Q: How does a binder grip the face of a beta sheet where small hydrophobic side chains lie among acids, histidines and polar loops? That is the problem posed by this site on a lamin tail domain-containing protein from a Candidatus Bathyarchaeota archaeon.

The target is: MTMNSYRINNPTNVTLNLMNPGSVAVALIAYHVKDSSGDQYANGNWSGPSIAPGAAISINIVIDGTAFTFHAGMYYTVEIVTLHRYFTFTIP

The starting minibinder, of 64 residues, is: NNNSSLSGGEAARLRREQERREIKQAYAYLKRLYQDMLASGKSSGKQRKEIKALIKRLERELAA

Structure prediction before any mutation:
């Protein structure tokens, strides 16, 4: 799974444009986000979408803003968990 | 129907074996994440409970 683009919508919401280049549908079930200071947020009860083979979707990574917030120019690591594996992306 | 490669039964078995290996990867990741969340002290109890429930779900998938 690859990230084509991202957009910081506000301090607690980032849109990721993801693409499934594989031959099997990918069901997203959780995400985990860290900032450069090591503060983190996890959502393990996420009704994430399923991405069909060869398809692209936009998802929103939402945090509660308690430990950290999203700011342009700052670095974040987003890990997206599927039923079968996990994927790591950086912002930017 | 049979091809030059694999029978339908063999193909299905290989797919199940690959799926099981992949679920083990997600499971290992979530266990590591849970330990990092405990060590950091910066996760909420709700966040940790959600990840633990997901770990238990994957354990059930692996037991089946």
């Amino acid at each position: 799974m690859t990230m084509n683009s991202y957009r910081i919508n506000n301090p607690t919401n980032v849109t990721l444009n993801l693409m499934n280049p594989g031959s099997v549908a990918v069901a997203l079930i959780a995400y985990h986000v860290k900032d450069s200071s090591g503060d983190q947020y996890a959502n393990g009860n996420w009704s994430g979408p399923s991405i069909a083979p060869g398809a692209a979707i936009s998802i929103n990574i939402v945090i509660d803003g308690t430990a950290f917030t999203f700011h342009a120019g700052m670095y974040y690591t987003v890990e997206i968990v599927t039923l079968h594996r996990y994927f790591t992306f950086t912002i930017p | 129907n049979n091809n030059s490669s694999l029978s339908g039964g063999e193909a299905a078995r290989l797919r199940r074996e690959q799926e099981r290996r992949e679920i083990k990867q997600a499971y290992a990741y979530l266990k590591r994440l849970y330990q990092d969340m405990l060590a950091s002290g910066k996760s909420s109890g709700k966040q940790r409970k959600e990840i633990k429930a997901l770990i238990k779900r994957l354990e059930r998938e692996l037991a089946a």

A: It lays two helices and their connecting loop against the site. All structures and binding outcomes discussed here come from a structure prediction model, not from measurement.

Q: Take threonine in place of the binder's Ser40, which has no steady target contact, and aspartate in place of Glu50, which rests against target Gly44 and Asn45 and hydrogen-bonds to that glycine's backbone. Worth it?

A: Probably, yes. A gain in binding is predicted, making this the running best. The shorter Asp50 keeps both neighbours without the hydrogen bond, Thr40 makes no steady contact, and binder Met37 leaves target Ala42. These contacts don't explain the gain.

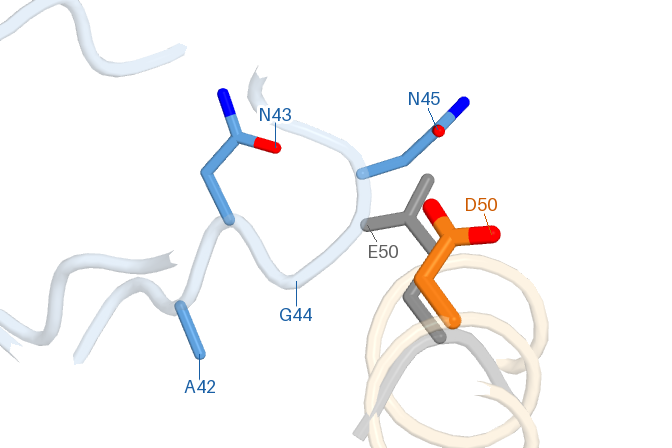
Aspartate (orange) in place of Glu50 (gray), with target Ala42, Asn43, Gly44 and Asn45 (blue). Here and below, any dashes link polar atoms that lie close in one sampled model; the text goes by what most predictions agree on, which may be fewer bonds.

Q: Binder Tyr29 hydrogen-bonds to target Glu79 and lies against target Val81 and Tyr86; binder Lys42 forms a salt bridge with target Asp39. Is arginine in place of both Tyr29 and Lys42 an improvement?

A: No, a large predicted regression, with no reliable placement on the target. Losing the aromatic ring may matter, but the edits can't be separated.

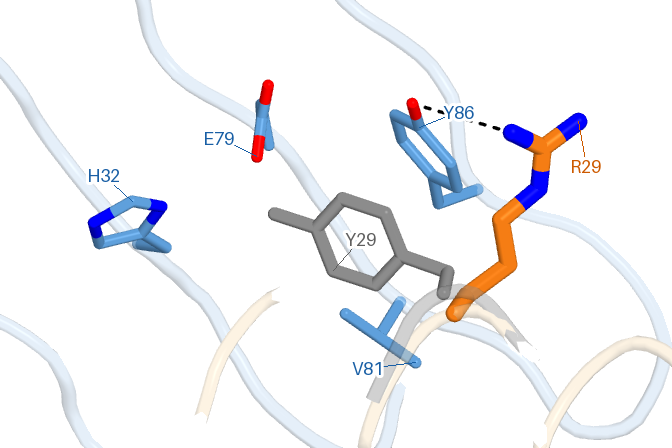
Arginine in place of Tyr29, with target His32, Glu79, Val81 and Tyr86.

Q: Does the binder weaken with tyrosine in place of Leu54, which contacts target Ile29, and alanine in place of Glu61, which grazes target Leu83?

A: Yes, it is predicted to be much weaker, and its position is uncertain. A ring may not fit the leucine's space, though the alanine could contribute.

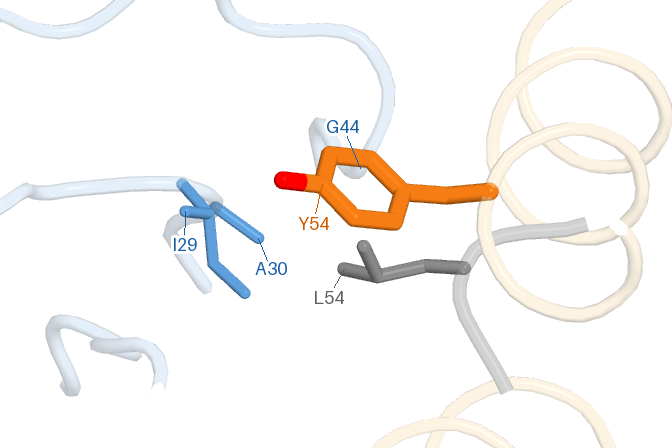
Tyrosine in place of Leu54, with target Ile29, Ala30 and Gly44.

Q: Consider proline in place of Glu22, asparagine in place of Leu30 and glycine in place of Ser43. The originals touch target His84, Val81 and, faintly, Gln40, respectively. Does the grip weaken or strengthen?

A: The modelled grip weakens greatly, leaving no trustworthy arrangement. Proline can disrupt a helix and asparagine is a poor partner for valine, so there are several suspects.

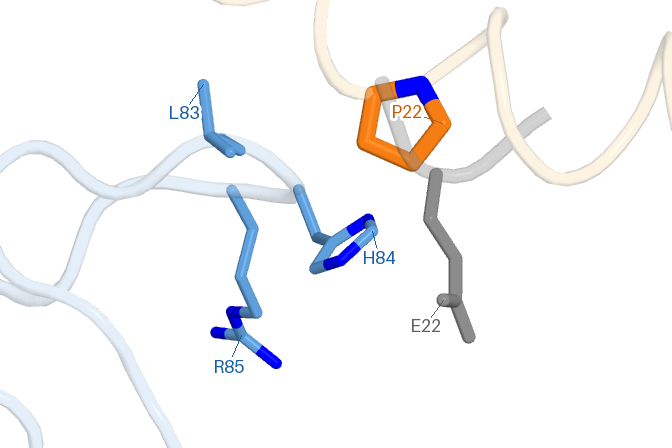
Proline in place of Glu22, with target Leu83, His84 and Arg85.

Q: How about tyrosine in place of Glu19, which now only brushes target His84, and serine in place of Ile51, which sits against target Ala42 and Gly44? Worth it?

A: Probably not; binding is predicted to fall sharply, with no clear docking. One possible cause is that small, polar serine cannot supply isoleucine's hydrophobic surface.

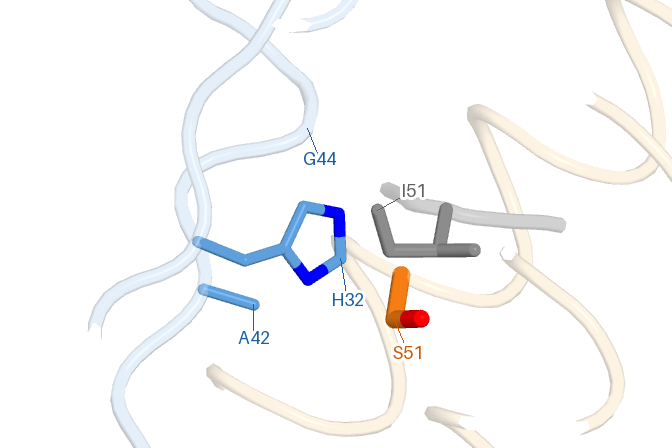
Serine in place of Ile51, with target His32, Ala42 and Gly44.

Q: Binder Ile23 meets target His84, and binder Leu54 meets target Ile29. Is methionine in place of Ile23, with histidine in place of Leu54, an improvement?

A: No, a large regression is predicted, and the interface is unresolved. A ring at 54 is again suspect, but is not isolated.

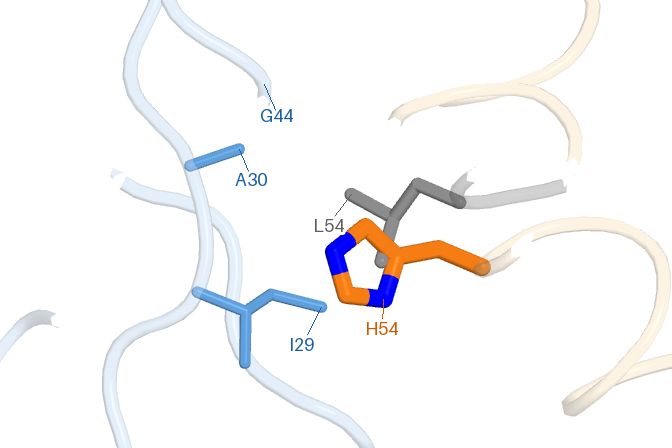
Histidine in place of Leu54, with target Ile29, Ala30 and Gly44.

Q: Is the binder weaker with methionine in place of Glu19, lysine in place of Leu54 and asparagine in place of Glu61? The glutamates skim target His84 and Leu83, and the leucine contacts target Ile29.

A: Yes, it is predicted to be weaker. Lys54 hydrogen-bonds to the backbone of target Ile29, Gly44 and Trp46, while Met19 and Asn61 make no steady contact. Binder Glu22 gains a hydrogen bond to target His84, binder Met37 regains target Ala42, and binder Ala26 trades target Arg85 for Leu83. The new bonds may not repay the cost of taking a charged lysine out of water.

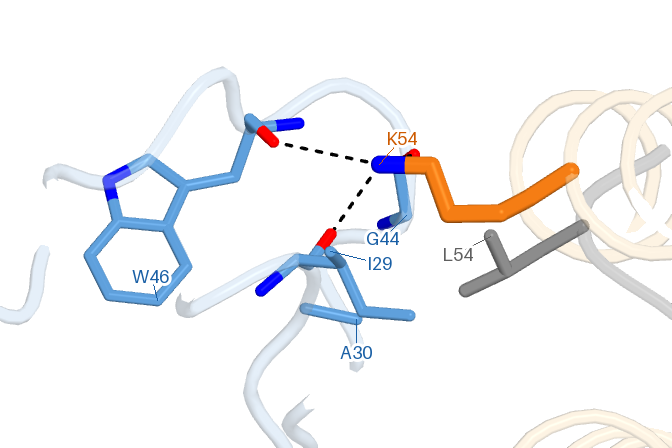
Lysine in place of Leu54, with target Ile29, Ala30, Gly44 and Trp46.

Q: Take valine in place of Ile23, against target His84; glycine in place of Ser43, just reaching target Gln40; and asparagine in place of Gln47, which lies on target Tyr41 and hydrogen-bonds to target Ala42's backbone. Weaker grip or stronger?

A: Weaker, by prediction, with no dependable placement. Every edit shortens a side chain, so lost reach is a plausible cause.

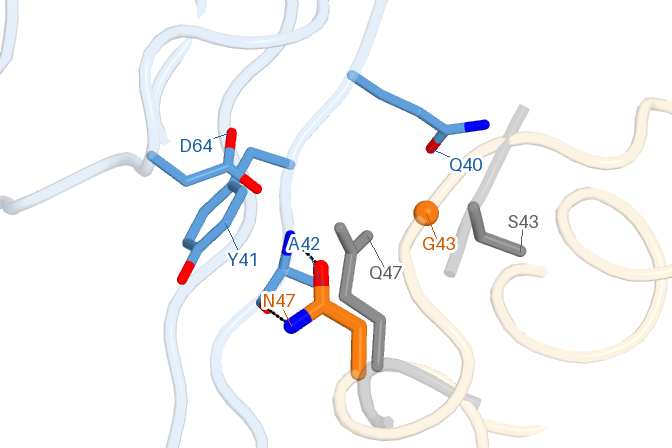
Asparagine in place of Gln47 and glycine in place of Ser43, with target Gln40, Tyr41 and Ala42.

Q: Binder Gln47 holds target Tyr41 and Ala42, binder Asp50 meets target Gly44 and Asn45, and binder Arg57 grazes target Ile29 and Leu83. Are phenylalanine, leucine and isoleucine in their respective places worth it?

A: Probably not; predicted binding drops steeply, and the docking is uncertain. Hydrophobic side chains may suit the target's exposed backbone poorly.

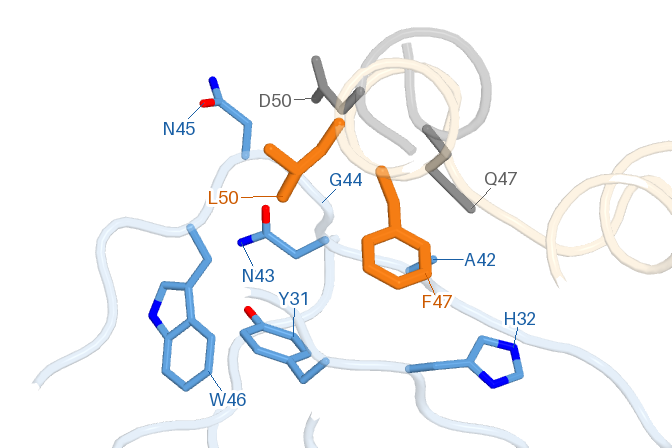
Phenylalanine in place of Gln47 and leucine in place of Asp50, overlaid on the earlier pose, with target Ala42, Gly44 and Asn45.

Q: Does binding improve with serine in place of Asn2, which has no steady contact, and asparagine in place of Gln47, the partner of target Tyr41 and Ala42?

A: No, a large regression is computed, without a reliable complex. Position 47 seems the likelier cause, since asparagine carries the same amide on a chain one carbon shorter.

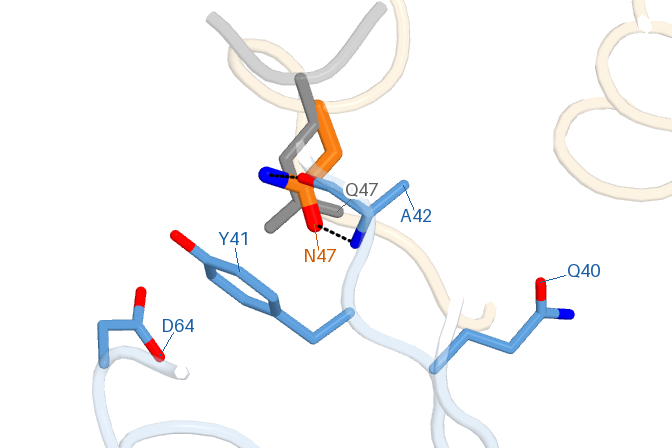
Asparagine in place of Gln47, with target Gln40, Tyr41, Ala42 and Asp64.

Q: Binder Tyr29 engages target Glu79, Val81 and Tyr86, and binder Leu33 leans on target His32. Do histidine in place of Tyr29 and serine in place of Leu33 make a weaker binder?

A: Yes, far weaker in the prediction, with no settled position. Both side chains shrink, which may leave the first helix too little contact with the sheet.

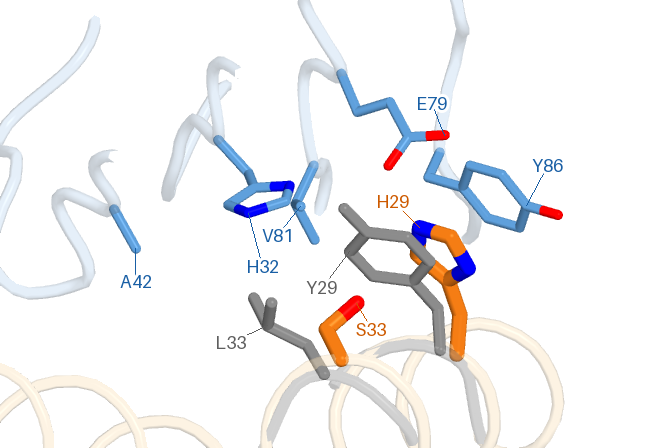
Histidine in place of Tyr29 and serine in place of Leu33, overlaid on the earlier pose, with target His32, Glu79 and Tyr86.

Q: Does valine in place of Gln47 alone, beside target Tyr41 and Ala42, weaken or strengthen the grip?

A: It greatly weakens the predicted grip, and no convincing interface emerges. Valine's short, branched side chain cannot hydrogen-bond, suggesting that this position needs reach and a polar tip.

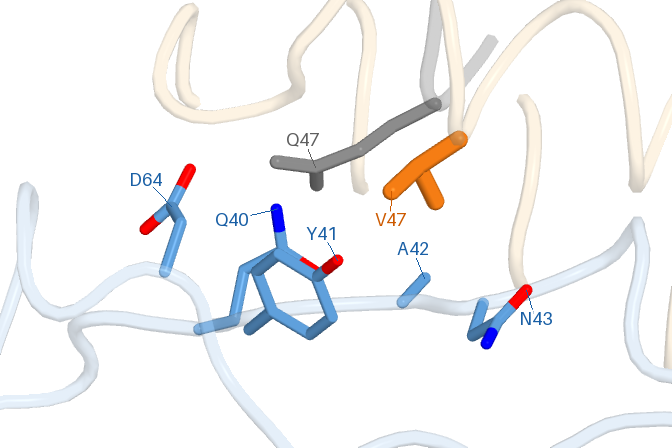
Valine in place of Gln47, overlaid on the earlier pose, with target Gln40, Tyr41 and Ala42.

Q: Consider glutamate in place of Lys42, which pairs with target Asp39, and asparagine in place of Gln47, on target Tyr41 and Ala42. Worth it?

A: Probably not; binding is expected to fall a long way, and placement is unreliable. Two acids would likely repel where the salt bridge was, perhaps compounding the shorter reach at 47.

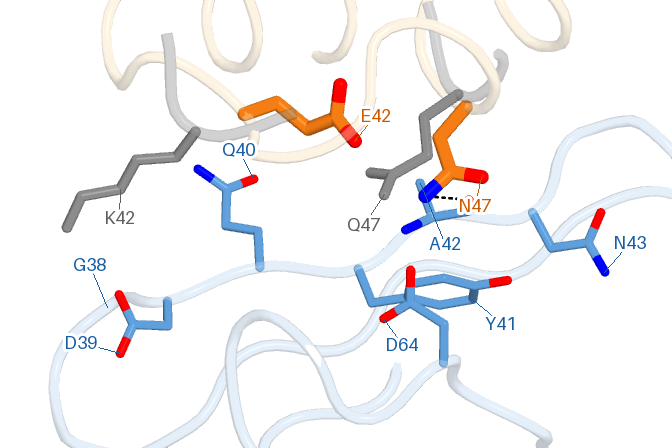
Asparagine in place of Gln47 and glutamate in place of Lys42, with target Asp39, Tyr41 and Ala42.

Q: Is phenylalanine in place of Leu54, the neighbour of target Ile29, an improvement by itself?

A: No, a large predicted regression, with no clear binding geometry. Phenylalanine is hydrophobic too, so shape is the likely problem, consistent with the tyrosine and histidine designs.

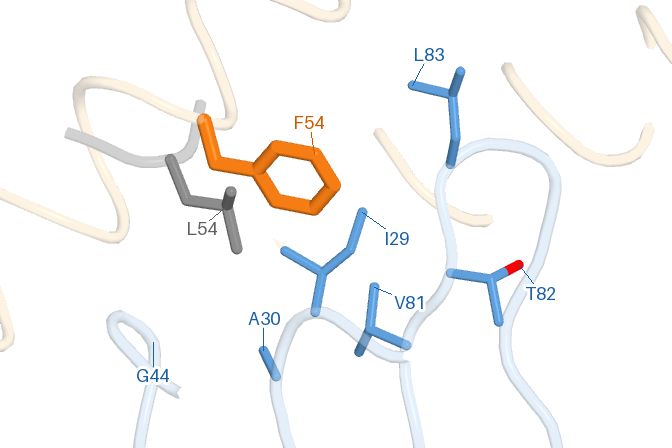
Phenylalanine in place of Leu54, with target Ile29, Ala30, Val81 and Leu83.

Q: Is the binder weaker with arginine in place of Lys42, paired with target Asp39, and glutamate in place of Asp50, against target Gly44 and Asn45?

A: Yes, much weaker as modelled, and uncertainly placed, although both charges are preserved. The starting design accommodates Glu50, which casts some suspicion on arginine's broader tip.

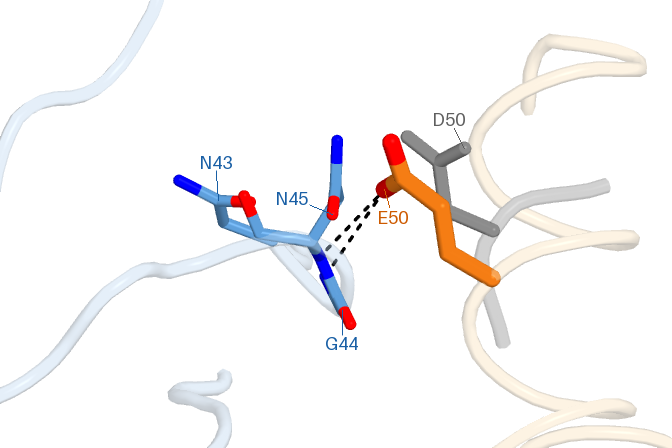
Glutamate in place of Asp50, with target Asn43, Gly44 and Asn45.

Q: Does phenylalanine in place of Leu58, which scarcely reaches target Leu83, weaken or strengthen the grip?

A: It strengthens the predicted grip and joins the running best. Phe58 settles against target Val81 and Leu83. Binder Tyr29 and Leu30 lose contact with that valine, and binder Glu22 with target His84. The ring probably covers this hydrophobic patch well enough to outweigh those losses.

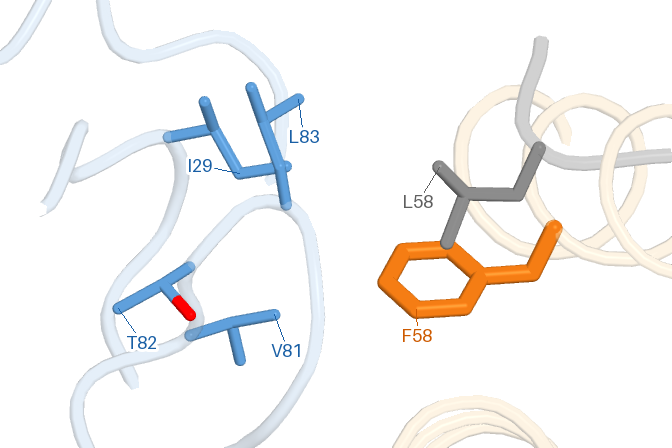
Phenylalanine in place of Leu58, with target Ile29, Val81, Thr82 and Leu83.

Q: What about glutamine in place of Asp50, which rests on target Gly44 and Asn45? Worth it?

A: Probably, yes. A gain is predicted, and the edit is carried forward. Gln50 keeps both contacts and hydrogen-bonds to the glycine's backbone, while binder Tyr29 loses a hydrogen bond to target His32. A longer, neutral side chain may reach the backbone without the cost of burying a charge.

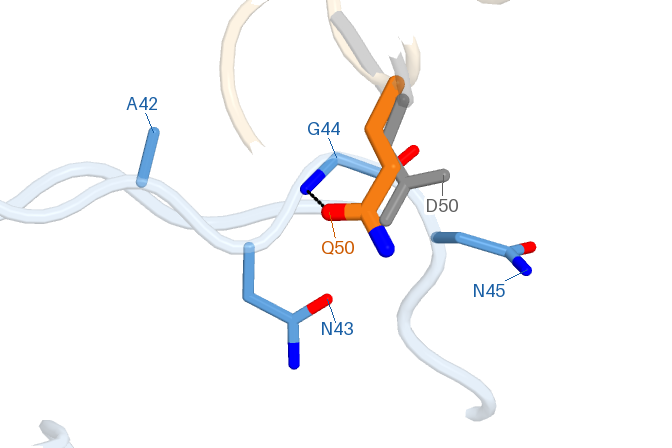
Glutamine in place of Asp50, with target Ala42, Asn43, Gly44 and Asn45.

Q: Take arginine in place of Ala11, which has no steady contact; glutamate in place of Gln25, which brushes target Tyr86; and glutamate in place of Gln47, now touching target Tyr41 and Ala42 without a hydrogen bond. An improvement?

A: Yes, a predicted improvement, and all three enter the running best. Glu47 keeps both contacts and hydrogen-bonds to target Ala42's backbone, while contacts at binder positions 11 and 25 are unchanged. Glutamate preserves glutamine's length and has a polar tip, which may help, but no single edit can take the credit.

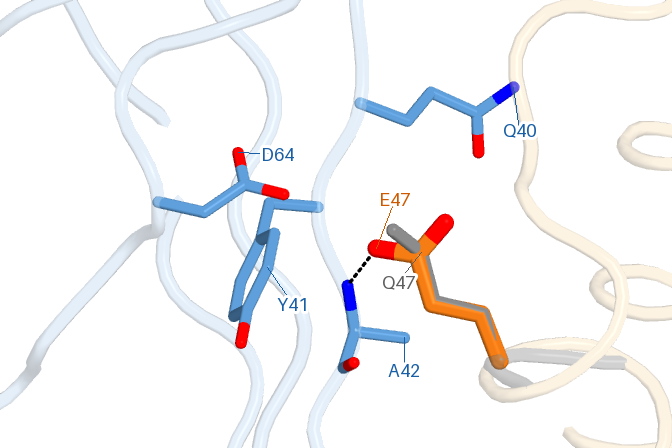
Glutamate in place of Gln47, with target Gln40, Tyr41, Ala42 and Asp64.

Q: Does the binder weaken with tyrosine in place of Lys42, salt-bridged to target Asp39, and histidine in place of Ile51, against target Ala42?

A: Yes, predicted binding is far weaker, with no dependable docking. Losing either the charge pair or the aliphatic contact could account for it.

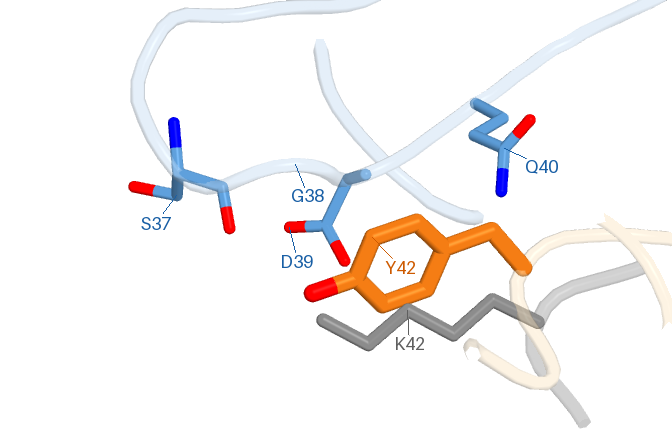
Tyrosine in place of Lys42, overlaid on the earlier pose, with target Ser37, Gly38, Asp39 and Gln40.

Q: Which design is best overall?

A: The one carrying Arg11, Glu25, Thr40, Glu47, Gln50 and Phe58. It is predicted to bind far better than the start, with a confidently modelled interface.

Its sequence is: NNNSSLSGGERARLRREQERREIKEAYAYLKRLYQDMLATGKSSGKERKQIKALIKRFERELAA

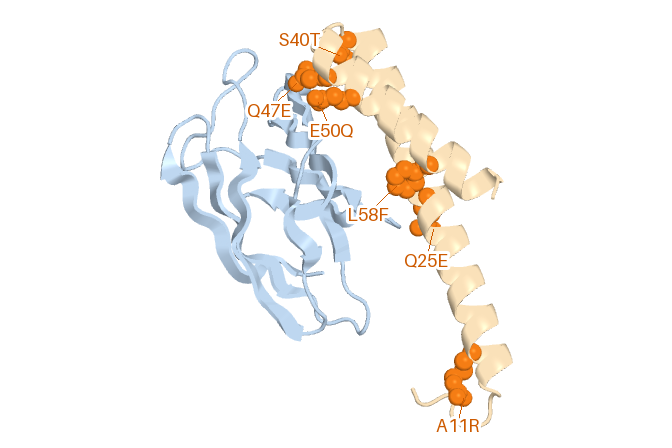
The final complex, with the target pale blue, the binder pale orange and side chains that differ from the start as orange spheres.

Q: So what does this target want from a binder?

A: On the second helix, the predictions favor phenylalanine at 58 over target Val81 and Leu83, and glutamine at 50 reaching target Gly44's backbone, each supported by a single edit. They also favor a long polar side chain at 47, glutamine or glutamate, beside target Tyr41 and Ala42, and keeping leucine at 54.

With less certainty, since these change only alongside other positions, they favor lysine at 42 for target Asp39, tyrosine at 29 for target Glu79 and Tyr86, and glutamate at 22 for target Arg85. The same goes for Ile23, Leu33 and Ile51 on the binder, which meet target His84, His32 and Ala42.

The predictions argue against rings at 54 and short or hydrophobic side chains at 47, and more tentatively against replacing the binder's Lys42 or putting proline in its first helix.